# Tuning a nanobody against RpoE

The target is the ECF RNA polymerase sigma factor RpoE from Blautia.

Target sequence: MRINEDNFVEQLKFRNEKALEYVIDNYGRIVKSVIKKHLFSLEYYQEECINDVFLAVWENINSYRAEKSSFTNWIAGISRYKAIDYKRKYLNREQAENLDDVVAGEEDREQLKLIEKELSEEMEEMLSCLNPEDRELFMKLYVDEMEPEEVSRQTGIKKDVIYNRVSRGKRKIRKLFSGQKGENSYEQ

Starting nanobody, numbered sequentially: DVQLVESGGGLVQAGGSLGLSCAASGTIGEYNIMGWYRQAPGKQREMVATSSRSGETDYADSAKGRFTISRDNAKNTVYLQMNSLKPEDTAVYYCNYENYKKVLYSKDYWGQGTQVTVSS

Predicted structure:
């Protein structure tokens, strides 16, 4: 049976694993975008968090209510919630007891929107120190996961210059936010 | 792992000049940024100058016009020529090697540091 936008939710509910592949192929960019933006400081854990989102979709699809939110909004909400749990776990050194206990509902959706707003603002603050060109470059490399060869072709910027701008941008971000958290990336 | 060998520090009078060098060896990434940082007593370590392999450079405002960074890519060596030195340039100077195996993911390697002291 071919999985498409009209049937993948139903096929997930029927436990068709091809429907999960459809979600990964068609919604994976949204999930990656949310996770990378919110777990910017926890790069090591991003892939695990992304995988947990797809597992949560698989395990909780029966709680999805299309009349209350689009699938895009629902999976983005799960992604934000998982990112917050990872941030709490690894920044506060606490073990996550149940990363899958959050189910997107109407009340949970409103709460997740507030959290998304705060996390998006944090990411925007961190990137606000970059000029528009460097911010766009970081978004292409980090959020869109573009290869530096492709970015170079699109922009005309040499790859070596791309790496230099990445280094400079990281330095600016570390300088501006080290005093807020007391972190110093140069301490070693 | 990357190993860094620094040389060139010392004591100099205000207005004088010093040259620093730093040679990198070991696992060399296709893309890397080499540079010099410094740390005065009681202060945070700060960037002085950096250079990419193709010669793209960045300088701290305090270094512009007085310091020049250059590279010899065949030797994986970075140089810092410091002119018109001032007492406030007194610090431990650290070589940095920022190794990129993936475009956003780098590992920093640091030298042991070399003391530069500028007397008035």
């Amino acid at each position: 049976m071919r999985i498409n936008e009209d049937n993948f939710v139903e096929q997930l509910k029927f436990r068709n694993e091809k429907a999960l592949e459809y979600v990964i192929d068609n919604y994976g960019r949204i999930v990656k975008s949310v996770i990378k933006k919110h777990l910017f400081s926890l790069e090591y854990y991003q892939e695990e968090c992304i995988n947990d989102v797809f597992l949560a979709v698989w395990e909780n699809i029966n709680s999805y209510r299309a009349e209350k939110s689009s699938f895009t909004n629902w999976i983005a909400g799960i992604s934000r919630y998982k990112a917050i749990d990872y941030k709490r776990k690894y920044l506060n050194r606490e073990q996550a007891e149940n990363l899958d206990d959050v189910v997107a509902g109407e009340e949970d959706r409103e709460q997740l929107k507030l959290i998304e707003k705060e996390l998006s603002e944090e990411m925007e603050e961190m990137l606000s120190c970059l000029n528009p060109e460097d911010r766009e470059l970081f978004m292409k490399l980090y959020v869109d996961e573009m290869e530096p060869e492709e970015v170079s072709r699109q922009t005309g910027i040499k790859k070596d210059v791309i790496y230099n701008r990445v280094s400079r941008g990281k330095r600016k971000i570390r300088k501006l936010f080290s005093g807020q958290k007391g972190e110093n990336s140069y301490e070693q | 792992d990357v190993q860094l060998v620094e040389s060139g520090g010392g004591l100099v009078q205000a207005g004088g000049s010093l040259g620093l060098s730093c040679a990198a060896s070991g696992t060399i990434g296709e893309y890397n940024i080499m540079g010099w940082y410094r740390q005065a007593p009681g202060k945070q370590r700060e960037m002085v100058a950096t250079s990419s392999r193709s010669g793209e450079t960045d300088y701290a405002d305090s270094a512009k016009g007085r310091f020049t960074i250059s590279r010899d890519n065949a030797k994986n060596t970075v140089y810092l020529q410091m002119n018109s030195l001032k007492p406030e340039d007194t610090a431990v100077y650290y070589c940095n090697y920022e190794n990129y195996k993936k475009v956003l993911y780098s590992k920093d390697y640091w030298g042991q540091g070399t003391q530069v002291t500028v007397s008035s």

All structures and binding effects described here are computed predictions, not measurements.

## 1. T50→I/S106→N

With T50→I/S106→N, the binder's predicted affinity falls. In the baseline, the best design so far, T50 in CDR2 only grazes target R171, while S106 in CDR3 hydrogen-bonds to target K170. Both replacements add bulk, but the variant cannot be placed reliably on the target, and their effects cannot be separated.

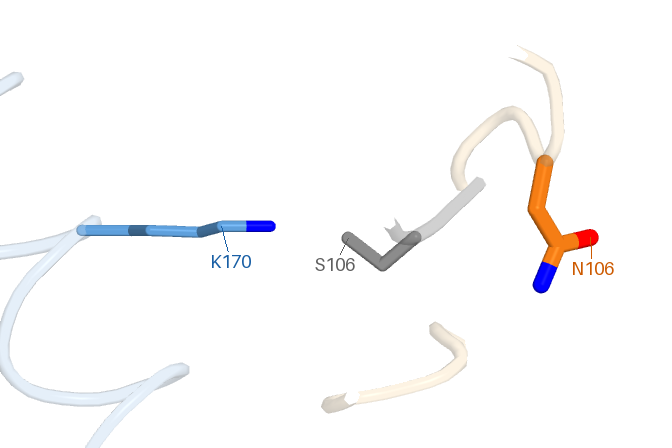
S106→N overlaid on the earlier pose beside target K170, with the old side chain gray, the new one orange and target residues blue. Here and below, any dashes link polar atoms that lie close in one sampled model; a bond that most other predictions lack is treated as absent in the text.

## 2. D108→L

For the D108→L variant, predicted affinity declines. D108 in CDR3 has no lasting contact with the target, so no broken interaction explains why the binding pose becomes uncertain. Trading a charge for a hydrophobic group may disturb the loop itself.

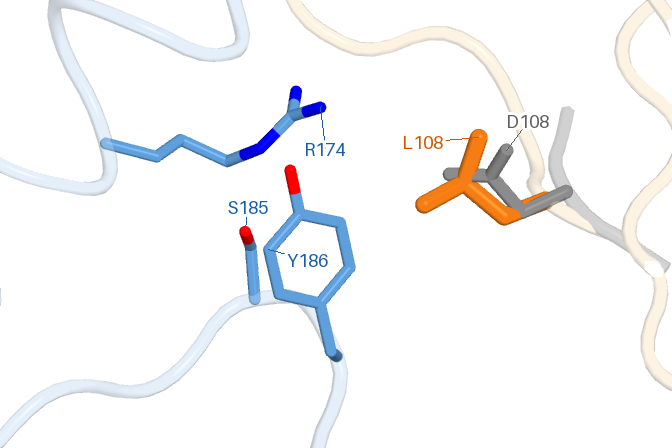
D108→L overlaid on the earlier pose, with target R174, S185 and Y186.

## 3. S54→K

The S54→K variant is predicted to be detrimental. S54 in CDR2 nestles against target D160, hydrogen-bonding through both backbone and side chain. Lysine offers a complementary charge, yet no dependable pose emerges. Its long chain probably cannot reproduce such close-range bonding.

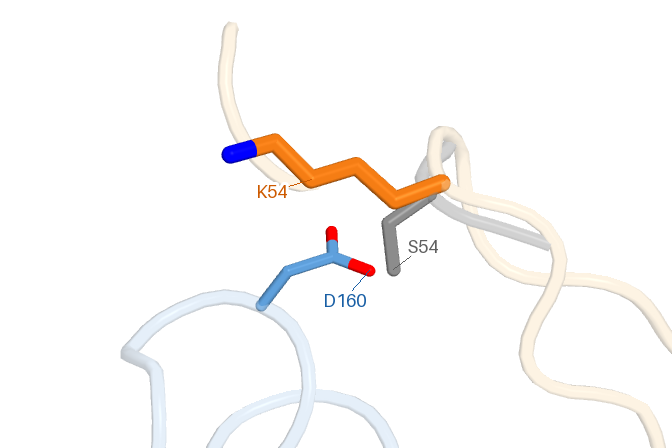
S54→K overlaid on the earlier pose, with target D160.

## 4. N99→Y/Y100→F

Set against the baseline, N99→Y/Y100→F is a stronger predicted binder, and both CDR3 replacements are kept. Position 99 makes no persistent contact before or after. Y100 rests on target Y163 and V166, whereas F100 retains only Y163, and binder S106 loses its bond to target K170. The contacts do not explain the gain.

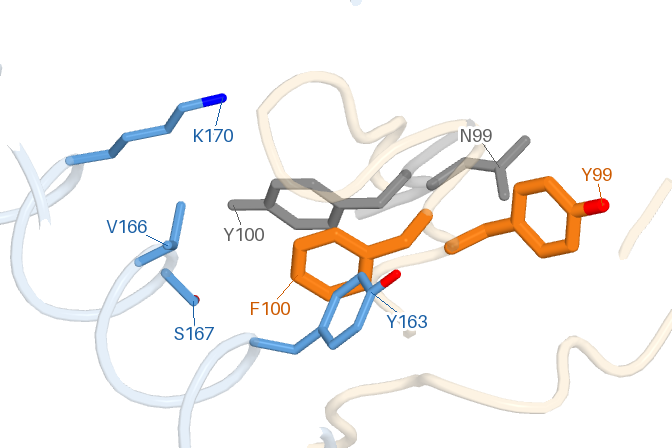
N99→Y/Y100→F with target Y163, V166, S167 and K170.

## 5. Y31→S

The binder bearing Y31→S underperforms the baseline in the prediction. Y31 in CDR1 lies across target K159, D160 and Y163. Serine keeps a hydroxyl but gives up the ring, and the pose becomes unreliable, suggesting that this broad packing surface matters.

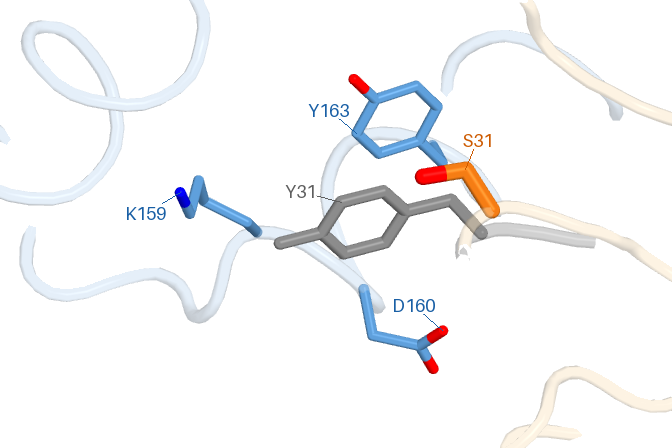
Y31→S overlaid on the earlier pose, with target K159, D160 and Y163.

## 6. F100→R

F100→R appears to compromise predicted binding severely. F100 leans on target Y163, and with arginine the complex has no well-defined arrangement. An aromatic partner likely suits that tyrosine better than a flexible cation, especially with target K170 nearby.

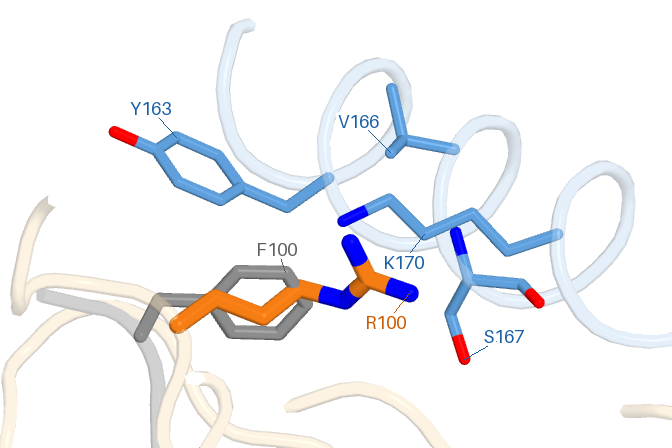
F100→R overlaid on the earlier pose, with target Y163, V166, S167 and K170.

## 7. K101→F/K107→I

When the binder takes K101→F/K107→I, its predicted affinity rises, making this the new baseline. Of the two CDR3 lysines, K101 has no stable contact and K107 merely brushes target Q188. In a shifted pose, F101 packs against target E17, L20, E21 and I24, and I107 against target L55 and W58. Binder D1 also reaches target R15 and E17.

The pair plausibly helps by covering hydrophobic helix surfaces that lysines suit poorly, though neither replacement can be credited alone.

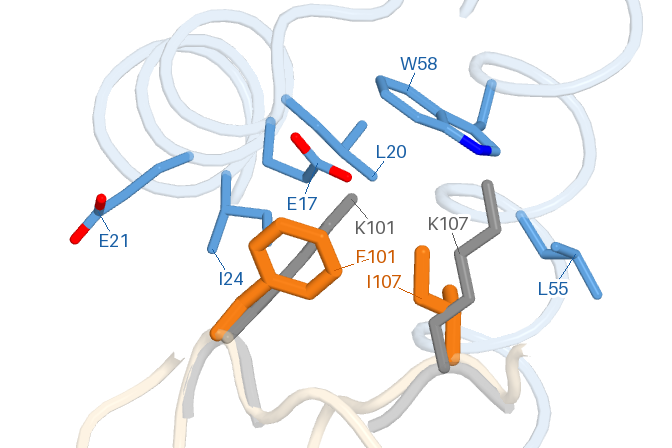
K101→F/K107→I, with the old binder overlaid on the new pose, beside target E17, L20, E21, I24, L55 and W58.

## 8. S54→H/L104→E

For S54→H/L104→E, predicted affinity holds about steady, and the baseline stays. H54 still hydrogen-bonds to target D160. In CDR3, E104 loses leucine's contact with target E47 but keeps the packing on Y142 and the backbone bond to K170. These preserved contacts may explain the tolerance, since a backbone bond needs no particular side chain.

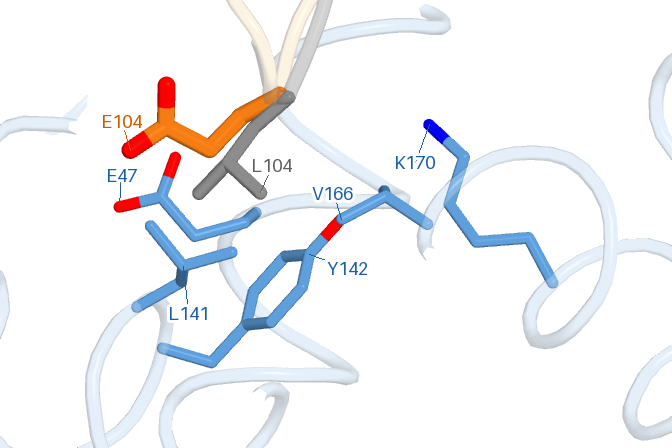
L104→E with target E47, L141, Y142, V166 and K170.

## 9. Y99→H

Y99→H is predicted to be strongly detrimental. In the current pose Y99 packs on target E17, and histidine keeps that contact while adding a hydrogen bond. However, binder D1 and T27 lose their bonds to E17, and binder E56 its bond to target N164. The smaller ring may gain one interaction at the expense of the surrounding network.

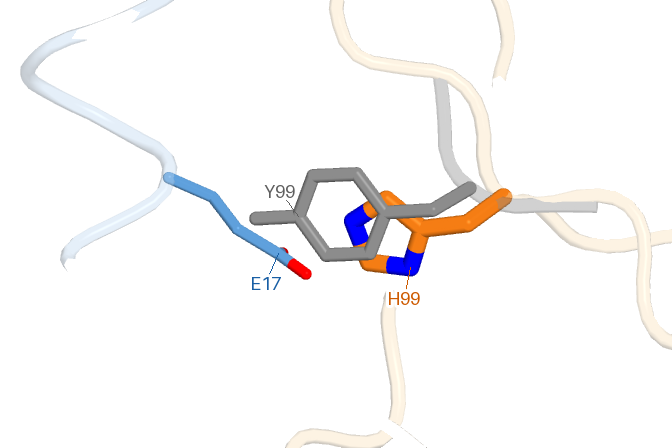
Y99→H with target E17.

## 10. S52→T

Compared with the baseline, S52→T is a much weaker predicted binder. S52 in CDR2 hydrogen-bonds to target D160 and touches N164, and threonine preserves both. Elsewhere, binder M47 leaves target R171, and binder E56 loses a salt bridge to target R165. The extra methyl may nudge this face out of register, although the contacts only partly explain so large a loss.

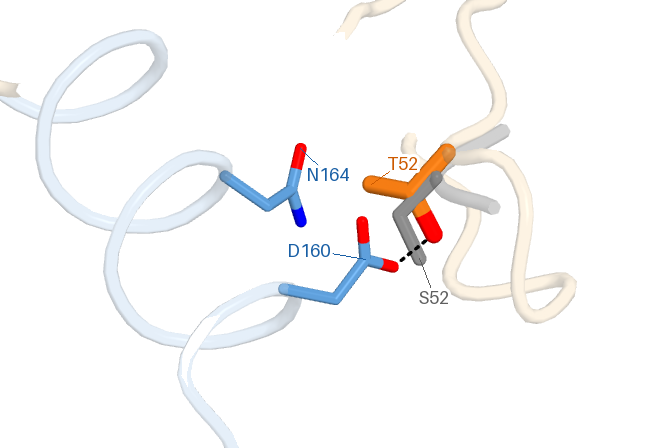
S52→T with target D160 and N164.

## 11. K102→W/L104→H

The binder bearing K102→W/L104→H is predicted to fall far short of the baseline. K102 in CDR3 packs on target I24 and forms a salt bridge with D25, while L104 contacts target E47, Y142 and K170. The variant has no trustworthy pose. Lost charge pairing or crowding by the two rings could be responsible.

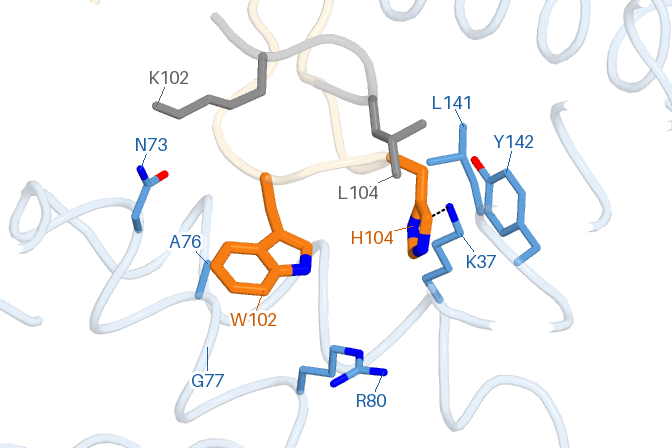
K102→W/L104→H with target residues including R80, L141 and Y142.

## 12. Y105→F

Y105→F appears to boost predicted binding greatly and is carried forward. Y105 in CDR3 sits among target I24, E47, I50, N51 and F54, hydrogen-bonding to E47. Without the hydroxyl, the ring exchanges E47 and I50 for L20 and L55, a more hydrophobic setting. Binder K102 now forms a salt bridge with target E47, and binder Y99 bonds to target E21.

This single replacement suggests that the hydroxyl holds the ring away from its best seat, so giving up a hydrogen bond can pay.

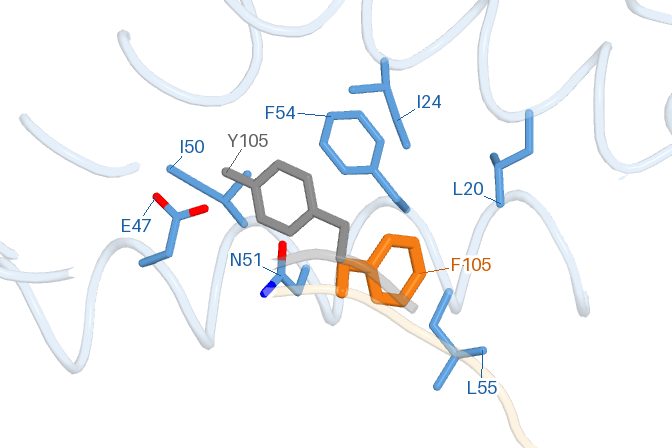
Y105→F with target L20, I24, E47, I50, N51, F54 and L55.

## 13. Y99→N/F101→E

With Y99→N/F101→E, predicted affinity falls sharply, and the pose is unresolved. The variant removes the ring of Y99, which engages target E17 and E21, and that of F101, which covers target E17, L20 and I24. A glutamate beside these acidic and hydrophobic residues is probably unfavorable, though the lost tyrosine may also contribute.

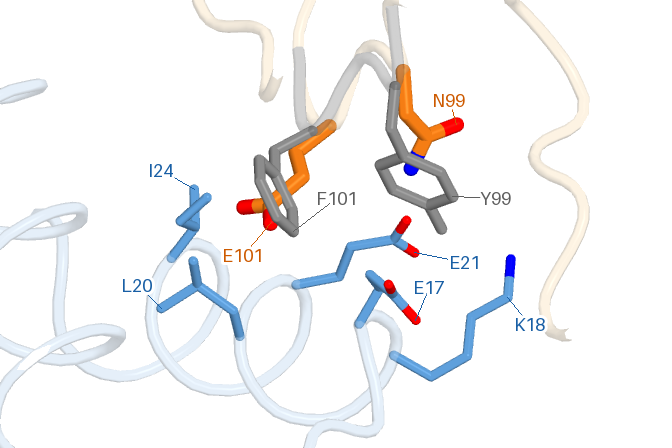
Y99→N/F101→E overlaid on the earlier pose, with target E17, K18, L20, E21 and I24.

## 14. E56→R

For E56→R, predicted affinity declines steeply. E56 in CDR2 packs on target V161 and N164, near R165 and R168. The arginine variant finds no convincing placement, plausibly because those basic neighbors repel it.

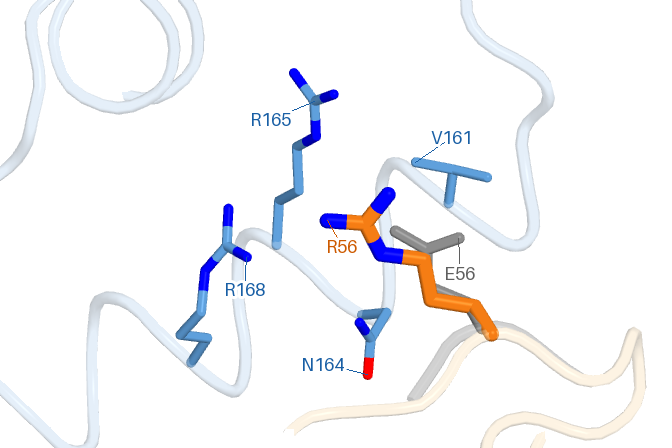
E56→R overlaid on the earlier pose, with target V161, N164, R165 and R168.

## 15. V103→Y/Y109→I

The computed verdict on V103→Y/Y109→I, both in CDR3, is strongly unfavorable. V103 fits against target L141, P148 and Y163, but the pose shifts and Y103 lands on target I24 instead. I109 touches target E17 without the hydrogen bond that Y109 supplies. Tyrosine may be too large for valine's niche, but the lost bond could matter too.

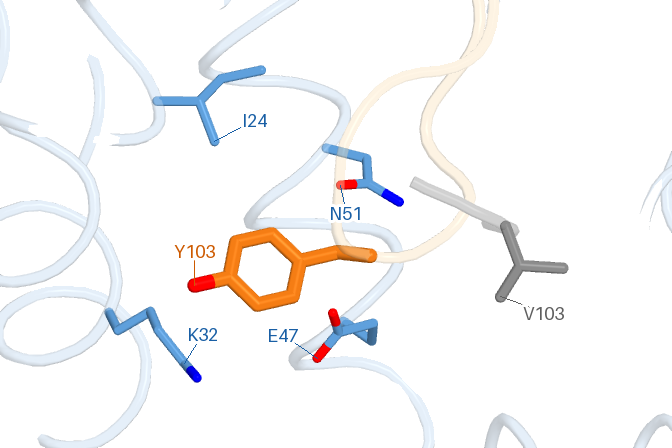
V103→Y, with the old binder overlaid on the new pose, beside target I24, K32, E47 and N51.

## 16. Y99→R/F100→Y

Set against the baseline, Y99→R/F100→Y is predicted to bind far more weakly. R99 forms salt bridges with target E17 and E21, and Y100 adds contact with target V166 and a bond to the backbone of S167. Meanwhile, binder T27 loses its bond to target E17, and binder D1 its backbone bond to target R15. The contacts give no clear explanation, though new polar pairs may not repay the cost of shedding water.

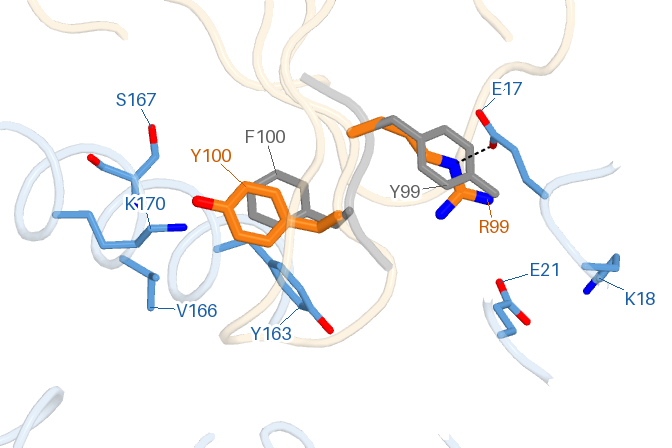
Y99→R/F100→Y with target E17, E21, Y163, V166 and S167.

## 17. S54→K/F100→Y

The binder bearing S54→K/F100→Y trails the baseline badly in the prediction. With no reliable pose, neither the bonds from position 54 to target D160 nor the packing of position 100 on target Y163 can be confirmed. S54→K is already unfavorable alone in variant 3, so the restored hydroxyl need not be the cause.

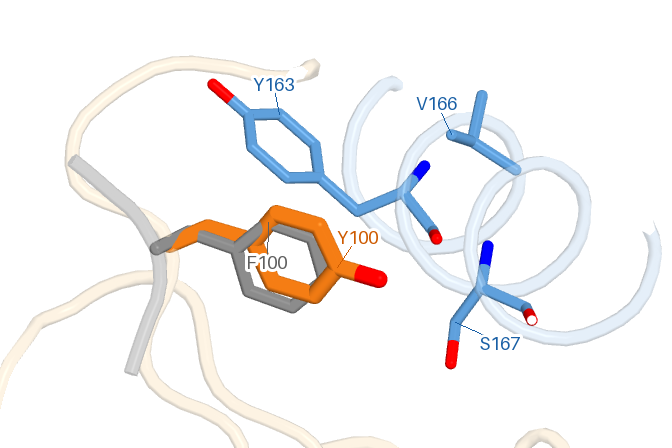
F100→Y overlaid on the earlier pose, with target Y163, V166 and S167.

## 18. Y99→R/K102→Y

Y99→R/K102→Y appears to weaken predicted binding greatly. This time R99 holds no consistent contact, leaving tyrosine's interactions with target E17 and E21 unreplaced. Y102 only skims target Y163, forfeiting lysine's salt bridge to target E47 and hydrogen bond to N51. Both losses probably count.

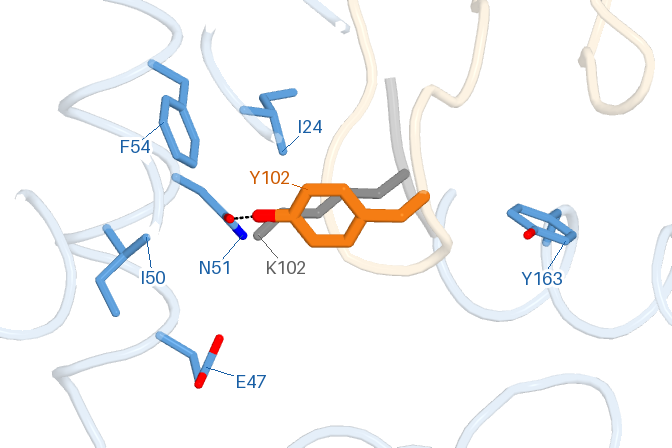
K102→Y with target I24, E47, I50, N51, F54 and Y163.

## The final design

Variant 12 is the best overall. It carries N99→Y/Y100→F/K101→F/Y105→F/K107→I, has a confidently modelled interface, and is predicted to bind far better than the starting nanobody.

Final sequence: DVQLVESGGGLVQAGGSLGLSCAASGTIGEYNIMGWYRQAPGKQREMVATSSRSGETDYADSAKGRFTISRDNAKNTVYLQMNSLKPEDTAVYYCNYEYFFKVLFSIDYWGQGTQVTVSS

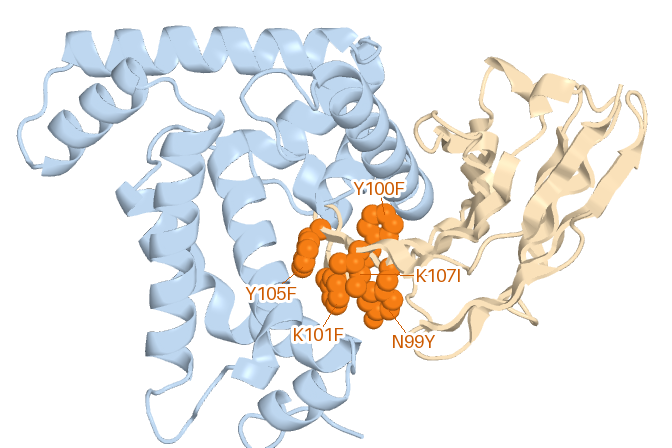
The final complex, with the target pale blue, the binder pale orange and side chains that differ from the start as orange spheres.

## What RpoE wants from a binder

The predictions favor a CDR3 that spans two target surfaces. On one, hydrophobic binder residues F101, F105 and I107 cover target L20, I24, F54, L55 and W58, with the clearest evidence for phenylalanine over tyrosine at 105. Around this patch, binder Y99 and Y109 bond to target glutamates, and K102 pairs with target E47.

On the other surface, the predictions favor aromatic Y31 and F100 and compact V103 against target Y163. CDR2 does well with serines at 52 and 54 facing target D160, and acidic E56 and D58 near target R168. Binder position 104 shows some latitude, as does 54, which accepts histidine in the same paired variant.

The predictions argue against positive charge at binder positions 54, 56 and 100, extra bulk at 52, and loss of the tyrosines at 31 and 99. Variants with large rings at 102 or 103 also fare poorly, though only in combination with other replacements. Above all, they favor well-fitted hydrophobic packing over added polar contacts that disturb their neighbors.